Minibinder designs against a bacterial carboxylase

Target sequence: MEGTPLTAPMPGMIVSYEKNVGDSVEAGDTVLILEAMKMENALPAPCAGTIKAINFSSGDSVAKNDVLCVIG

Starting binder: SPESLAYAEEIVERVLEGSESSFPQFLFLIFLLADQDEEGARAAEELIDEIAERLRERNPEAKARFRRLVERFLGDPDFDEFDREKLREILRKV

Predicted starting complex, target first:
């Protein structure tokens, strides 16, 4: 799926998604909550677009640079 | 982005006011920006420079508290060497 990747900036766990495939976003809109550094962190969309793909589920552990979703 | 800049400034203000809960958010933002392109890396450095400058203008307790928080995260095994170097850069500037 071509588009702009939203990647994990550090290892953590997906807590929840605030957007789903098909939803529109603007730059800075919270897409998901990542638990890292012992707290919940909002992960913002890097650009405007539509959520094209979501690659991880709530509760999944992710590594730095994992592509969490695609915005196109 | 415009929203990211406004969010960054709010986080910086809360950290300067001594909010410990905002400190991990500040680090998260630094790592997020540094993980992007060259413009993002520059933005991360500018935020580090800004907070260092503004901490220099505040009382010594604020600076000491900020440094202790950075040092605590520097010991966290979950960070890779790139992240650790960013933490060290912050300590060198503050």
């Amino acid at each position: 799926m071509e588009g702009t990747p939203l990647t994990a900036p550090m290892p953590g766990m997906i807590v929840s998604y605030e957007k789903n495939v098909g939803d529109s976003v603007e730059a800075g809109d919270t897409v998901l909550i990542l638990e890292a550094m012992k707290m919940e962190n909002a992960l913002p969309a890097p650009c405007a677009g539509t959520i094209k793909a979501i690659n991880f589920s709530s509760g999944d552990s992710v590594a730095k640079n994992d592509v969490l979703c695609v915005i196109g | 982005s415009p929203e990211s800049l406004a969010y960054a400034e709010e986080i910086v203000e809360r950290v300067l006011e001594g909010s410990e809960s905002s400190f991990p958010q500040f680090l998260f933002l630094i790592f997020l920006l540094a993980d992007q392109d060259e413009e993002g890396a520059r933005a991360a450095e500018e935020l580090i420079d800004e907070i260092a400058e503004r901490l220099r203008e505040r009382n010594p307790e604020a600076k000491a508290r900020f440094r202790r928080l950075v040092e605590r995260f520097l010991g966290d095994p979950d960070f890779d060497e790139f992240d650790r170097e960013k933490l060290r850069e912050i300590l060198r500037k503050v």

Every structure and binding outcome here comes from computation, and none has been measured.

Design 1. Predicted effect of Glu3Lys + Phe28Tyr + Asp80Phe on target engagement: reduced relative to the running best, the starting binder. The edits reverse a charge in helix 1, add a hydroxyl in helix 2 and put a ring in a loop. Neither sequence docks reliably, so contacts cannot explain the drop.

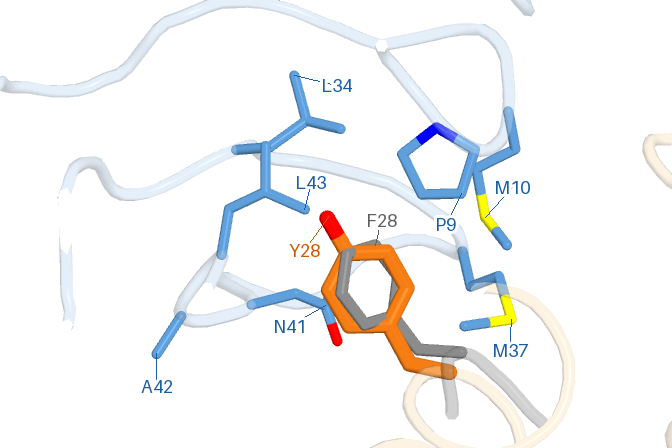
Phe28Tyr, with the old side chain gray, the new one orange, and target residues including Pro9, Met37 and Leu43 blue. Throughout, dashed lines are the polar contacts of just the one model drawn; some don't hold up in repeat predictions, and the text doesn't count them.

Design 2. Gln25Arg + Phe28Met + Phe82Asn in the binder weakens predicted binding. Helix 2 gains a positive charge and loses an aromatic ring, and helix 5 loses another. The binder's placement stays uncertain, and the edits are dropped.

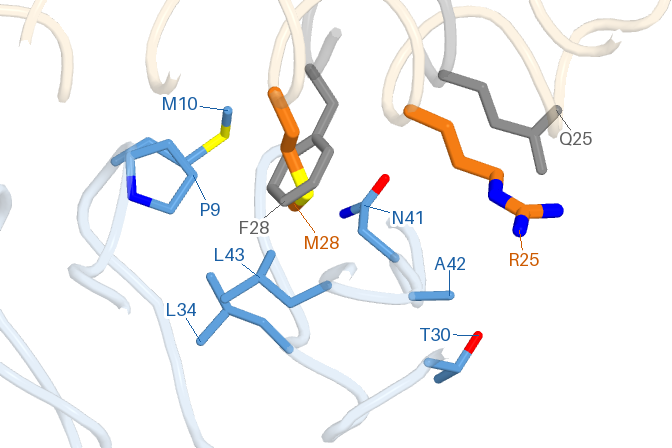
Phe28Met and Gln25Arg with target Pro9, Asn41, Ala42 and Leu43.

Design 3. Grafting Leu27Lys + Asp78Thr + Phe79Met onto the running best is expected to loosen its grip. A hydrophobic position in helix 2 becomes charged, while a loop gives up an acid and a ring. No dependable interface emerges to show which matters.

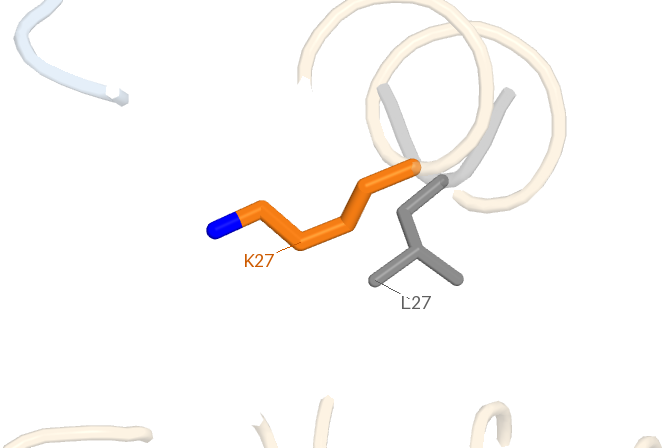
Leu27Lys, with the old binder overlaid on the new pose and no target residue near enough to draw.

Design 4. Against the running best, the Ser21Ala + Leu27Glu + Asp83Tyr variant loses on predicted affinity. The docking is again unresolved. Both charges at binder position 27 have now accompanied a loss, which may reflect a preference for a nonpolar side chain, though neither is tested alone.

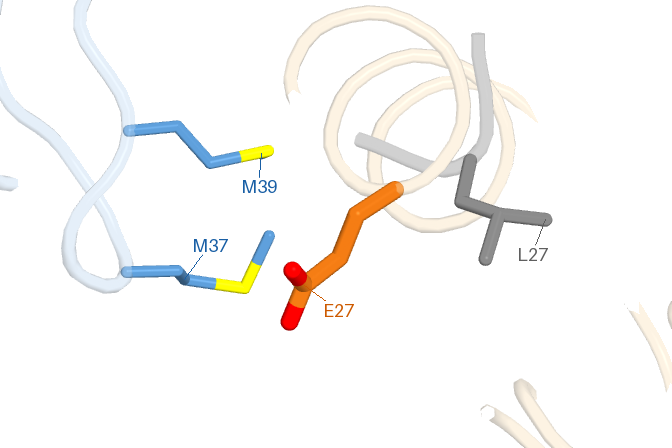
Leu27Glu with target Met37 and Met39, the old binder overlaid on the new pose.

Design 5. Computed effect of Pro24Ser + Leu27Phe + Leu32Phe on target engagement: comparable to the running best. Removing a proline and adding two rings to helix 2 produces no settled binding mode. The starting binder stays in place.

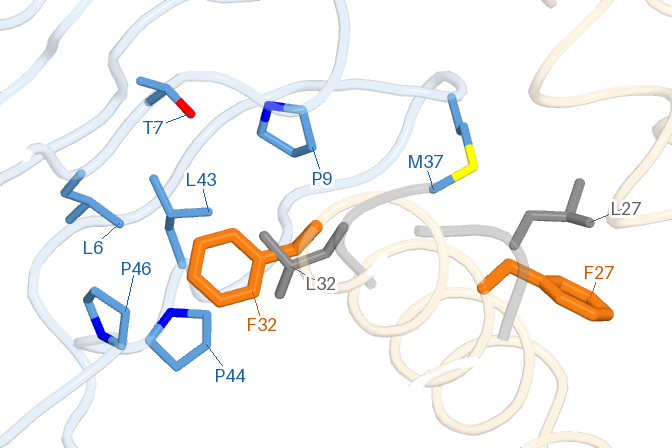
Leu32Phe and Leu27Phe with target Pro9, Met37, Leu43 and Pro44.

Design 6. Glu3Phe + Gln25Arg + Leu32Ile in the binder leaves predicted binding about as it is. The model does now place the binder, with Phe3 against target Pro44, Arg25 along target Met39, and Ile32 on target Pro9, Leu43 and Pro44. These nonpolar partners suit rings and carbon chains, but the contacts bring no clear gain, and the edits are not kept.

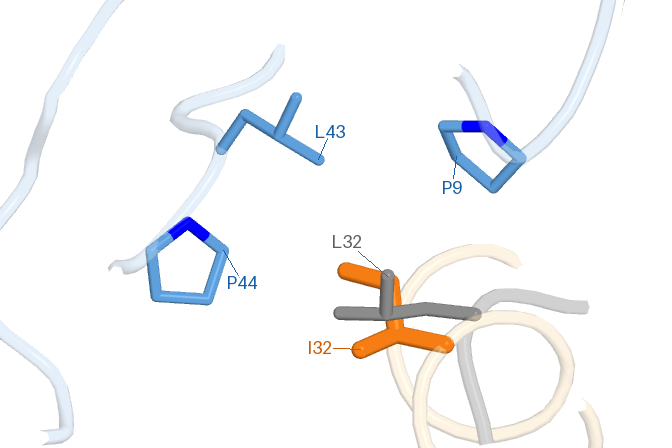
Leu32Ile with target Pro9, Leu43 and Pro44.

Design 7. Grafting Leu27Phe + Phe28Ile onto the running best loosens its modelled grip. The pair effectively moves an aromatic ring one position back along helix 2. With neither complex well defined, the cause is unclear.

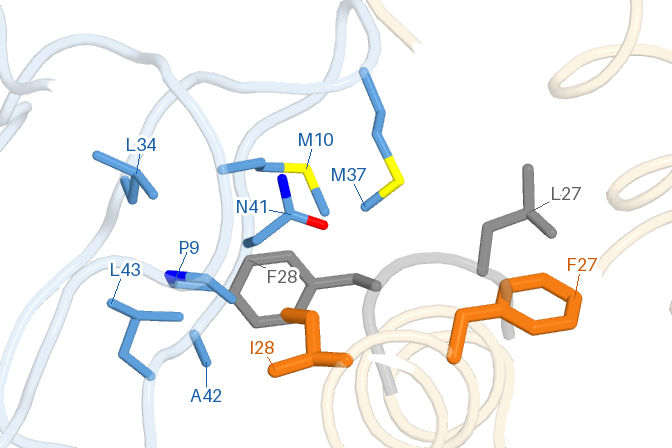
Phe28Ile and Leu27Phe with target Pro9, Met10, Met37 and Leu43.

Design 8. Against the running best, the Ser1Ile + Phe28Met + Leu32Met variant loses on computed affinity. The N-terminus becomes more hydrophobic, and helix 2 takes two flexible methionines. These could adapt to many surfaces, yet the binder finds no definite site.

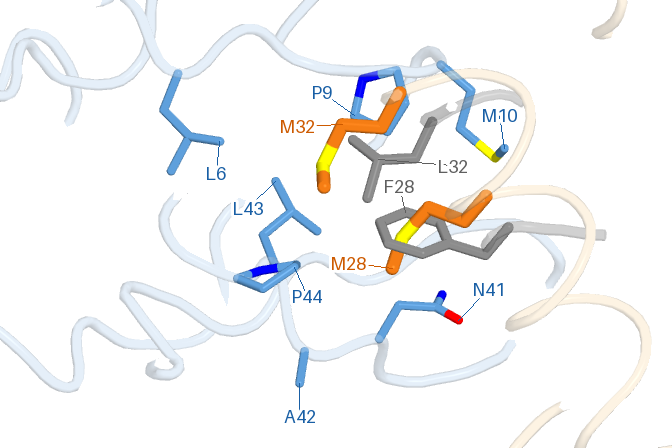
Phe28Met and Leu32Met with target Pro9, Met10, Leu43 and Pro44.

Design 9. Predicted effect of Glu3Met + Phe79His on target engagement: reduced relative to the running best. Helix 1 loses a charge, and the loop's ring becomes smaller and more polar. Replacing Phe79 also accompanies a loss in design 3, but there are no trustworthy contacts to interpret.

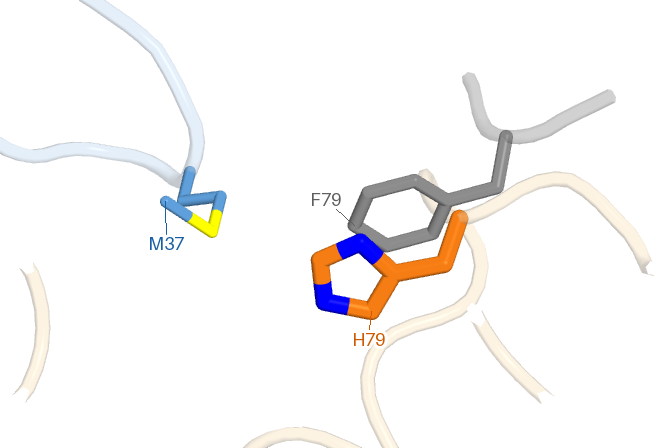
Phe79His with target Met37.

Design 10. Gln25Phe + Leu32Ile + Asp35Gln in the binder is predicted to weaken binding. All three lie in helix 2. The docking is uncertain despite the Ile32 shared with design 6, so that residue does not by itself guarantee a defined interface.

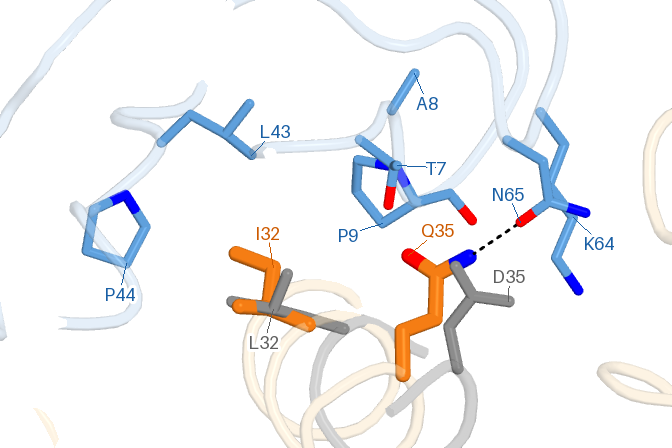
Asp35Gln and Leu32Ile with target Pro9, Leu43, Pro44 and Lys64.

Design 11. Grafting Ser1Asp + Leu27Val onto the running best loosens its predicted grip. Valine keeps position 27 nonpolar, but is shorter than leucine and less suited to a helix. Either could matter, as could the new N-terminal acid, since the model offers no firm placement.

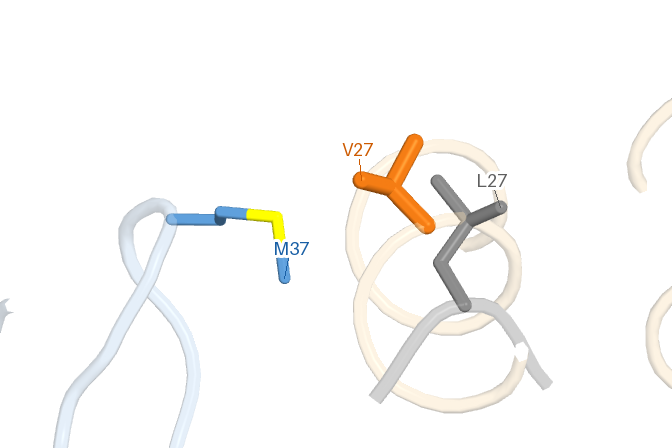
Leu27Val with target Met37.

Design 12. Against the running best, the Phe82Gln + Asp83Asn variant wins on predicted affinity. Two neighbors in helix 5 become neutral amides, and the binder now docks in a defined way. Gln82 hydrogen-bonds to target Lys64, while Asn83 grazes target Pro9, Met10 and Lys64. Amides plausibly suit this spot because they can accept a bond from lysine without bringing a charge up to the nonpolar residues nearby. The two edits cannot be credited separately, and both are carried forward in the new running best.

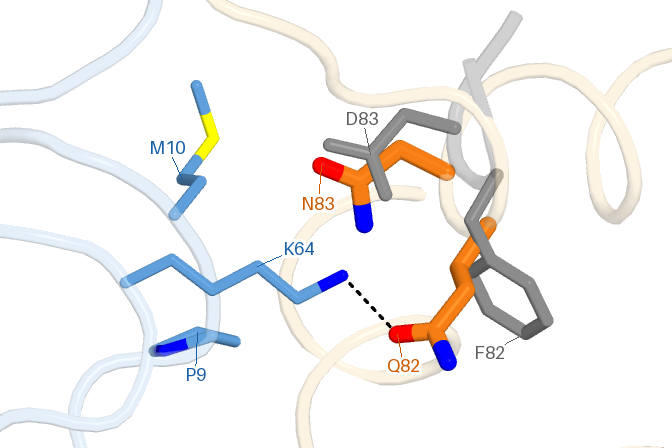
Asp83Asn and Phe82Gln with target Pro9, Met10 and Lys64.

Design 13. Modelled effect of Glu10Arg + Glu20Asp + Leu32Tyr on target engagement: improved relative to the running best. In helix 2, Leu32 rests on target Pro9 and Pro44. Tyr32 keeps both, reaches target Leu43 and hydrogen-bonds to the backbone of target Pro44, as befits a broad ring with a polar tip. Position 10 in helix 1 and position 20 in helix 2 make no lasting target contact before or after, and binder Asp35 loses its salt bridge to target Lys64. The tyrosine is the likeliest contributor, though it is not isolated. All three edits are carried forward.

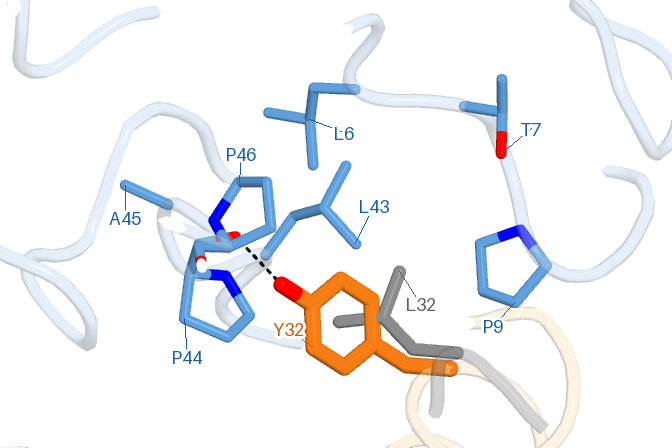
Leu32Tyr with target Pro9, Leu43 and Pro44.

Design 14. Pro2Leu + Tyr32Leu + Asn83Asp in the binder greatly weakens predicted binding. The defined interface dissolves, including Tyr32's packing and backbone hydrogen bond and Asn83's light contacts. Pro2, in helix 1, has no steady partner to lose. Since design 12 docks with Leu32, removing the tyrosine seems an incomplete explanation, and the restored acid at 83 is a suspect. Design 13 remains the running best.

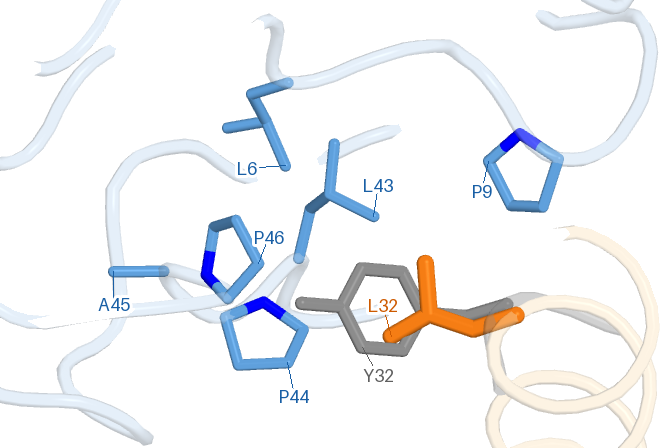
Tyr32Leu with target Pro9, Leu43 and Pro44.

Design 15. Grafting Pro24Gly + Gln25Met + Phe73Ile onto the running best sharply loosens its predicted grip. In helix 2, Pro24 lies against target Met37 and Met39, whereas Gly24 only skims target Met39 and Asn41. Met25 trades glutamine's faint contacts with target Glu40 and Asn41 for packing on target Ala42 and Pro44. In helix 4, Ile73 still meets target Met37, as Phe73 does.

The binder shifts as a whole. Its Tyr7 gains target Pro44 and Pro46, and its Arg10 forms a salt bridge with target Asp29, but Tyr32 loses target Pro9, Leu43 and the backbone bond to Pro44. The new contacts apparently fail to compensate, and the edits are dropped.

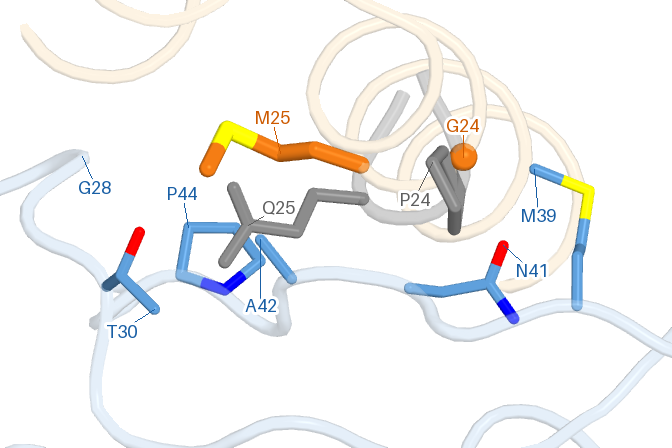
Gln25Met and Pro24Gly with target Met39, Asn41, Ala42 and Pro44, the old binder overlaid on the new pose.

Design 16. Against the running best, the Asp80Glu + Asn83Glu variant loses heavily on predicted affinity. Asp80, in the loop, leans on target Lys64 and forms a salt bridge with it, and Asn83 sits lightly beside the same lysine. With two glutamates, the model can no longer place the binder reliably. A longer acid at 80 may misalign the bridge, and a charge at 83 may sit poorly beside target Pro9 and Met10, which would also fit design 14. Neither edit is kept.

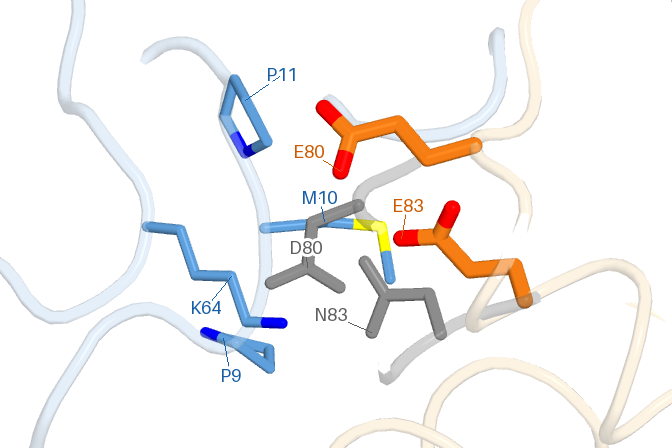
Asn83Glu and Asp80Glu with target Pro9, Met10 and Lys64.

Design 17. Predicted effect of Pro24Asn + Phe28Ile + Leu69Arg on target engagement: improved relative to the running best. Asn24 keeps proline's contact with target Met37, gives up target Met39 and adds a hydrogen bond to target Asn41, pairing two amides. The smaller Ile28 retains target Pro9, Met37, Asn41 and Leu43, but lacks phenylalanine's contacts with target Met10, Leu34 and Ala36. Position 69, in helix 4, has no steady target partner in either form.

Elsewhere, binder Tyr7 settles on target Gly28 and Pro44, and Asp20 on target Met39, while Tyr32 lets go of target Leu43 and Pro44. The new hydrogen bond and a reseated helix 2 may explain the gain. Phe28Ile is also part of the weaker design 7, so any benefit probably depends on context. All three edits are carried forward.

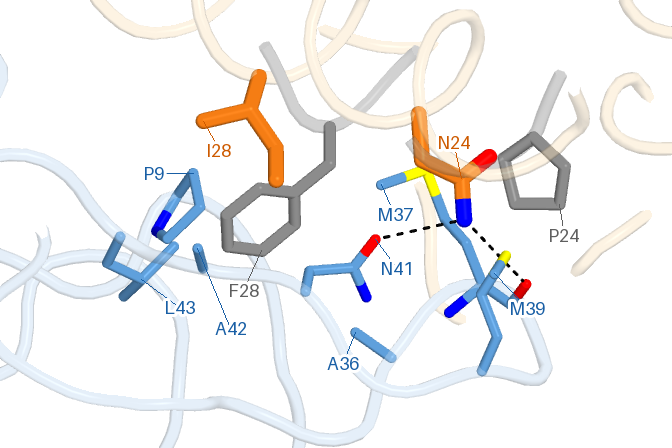
Phe28Ile and Pro24Asn with target Pro9, Met37, Asn41 and Leu43.

Design 18. Ser21Glu + Asn24Gly + Asp80His in the binder is predicted to weaken binding severely. The docking becomes uncertain. Ser21 and Asp80 have only marginal contacts to lose, with target Met39 and Lys64 respectively, whereas Asn24 supplies packing on target Met37 and the bond to target Asn41. Glycine offers no side chain for either and makes a helix more flexible, a plausible cause here and in design 15. The running best stands.

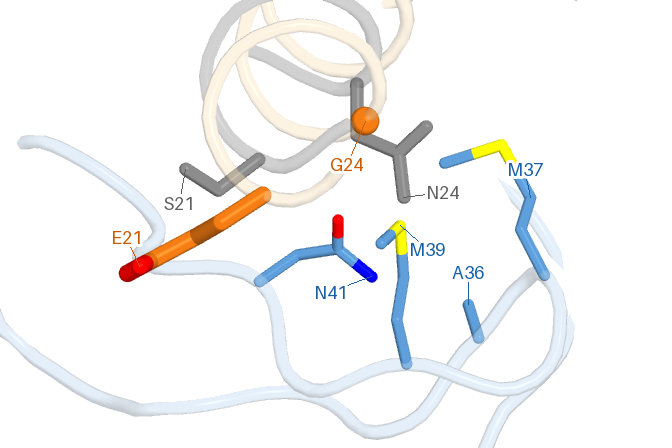
Asn24Gly and Ser21Glu with target Met37, Met39 and Asn41.

Design 19. Grafting Gln25Glu + Arg72Glu onto the running best greatly loosens its computed grip. Gln25 hydrogen-bonds to the backbone of target Ala42, but Glu25 holds no lasting contact. Glutamate has nearly the same shape without the amide donor, which could account for the lost bond. Position 72, in helix 4, has no stable target contact before or after, although reversing its charge may act indirectly. The edits are dropped.

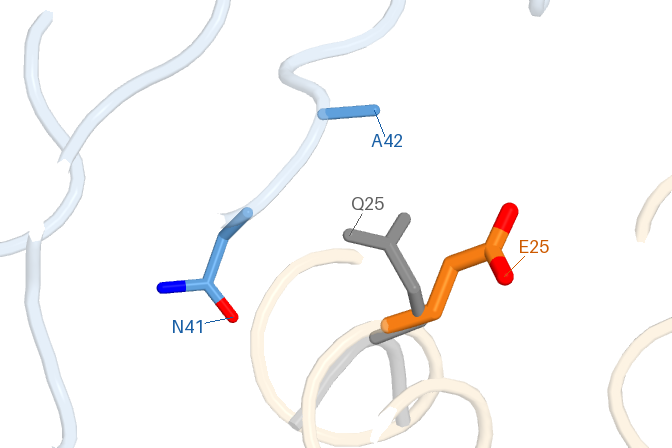
Gln25Glu with target Asn41 and Ala42.

The overall best is design 17, which has a confidently modelled interface and is predicted to bind far better than the start. It carries Glu10Arg + Glu20Asp + Pro24Asn + Phe28Ile + Leu32Tyr + Leu69Arg + Phe82Gln + Asp83Asn.

Final binder: SPESLAYAERIVERVLEGSDSSFNQFLILIFYLADQDEEGARAAEELIDEIAERLRERNPEAKARFRRRVERFLGDPDFDEQNREKLREILRKV

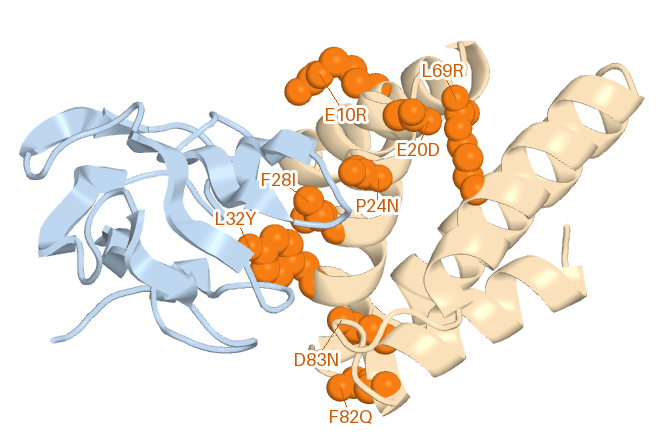
The final complex, with the target pale blue, the binder pale orange and side chains that differ from the start as orange spheres.

The predictions favor nonpolar cover for the target's loop residues Pro9, Met10 and Met37. Binder Leu27, Ile28, Phe73 and Phe79 gather around target Met37, with Ile28 and Phe31 on target Pro9 and Phe79 also on target Met10. Ile28 extends to target Asn41 and Leu43 on the adjoining strand. At the margins, the ring of binder Tyr7 covers target Gly28 and Pro44, and binder Asp20 lies against target Met39.

For the polar contacts, the models favor neutral amides at three binder positions: Asn24 for target Asn41, Gln25 for the backbone of target Ala42, and Asn83 for both the backbone of target Pro9 and target Lys64. That lysine also forms a salt bridge with binder Asp35. Tyr32 and Gln82 arrive with predicted gains but are not among the final steady contacts, so their lasting value is less certain.

The predictions disfavor glycine at binder position 24, acids at 25 and 83, a charge at 27 and the replacements tried for Phe79. Each comes bundled with other edits, and the evidence at 27 and 79 comes from designs that never dock reliably. Overall, the models favor a hydrophobic center bordered by well-placed amides.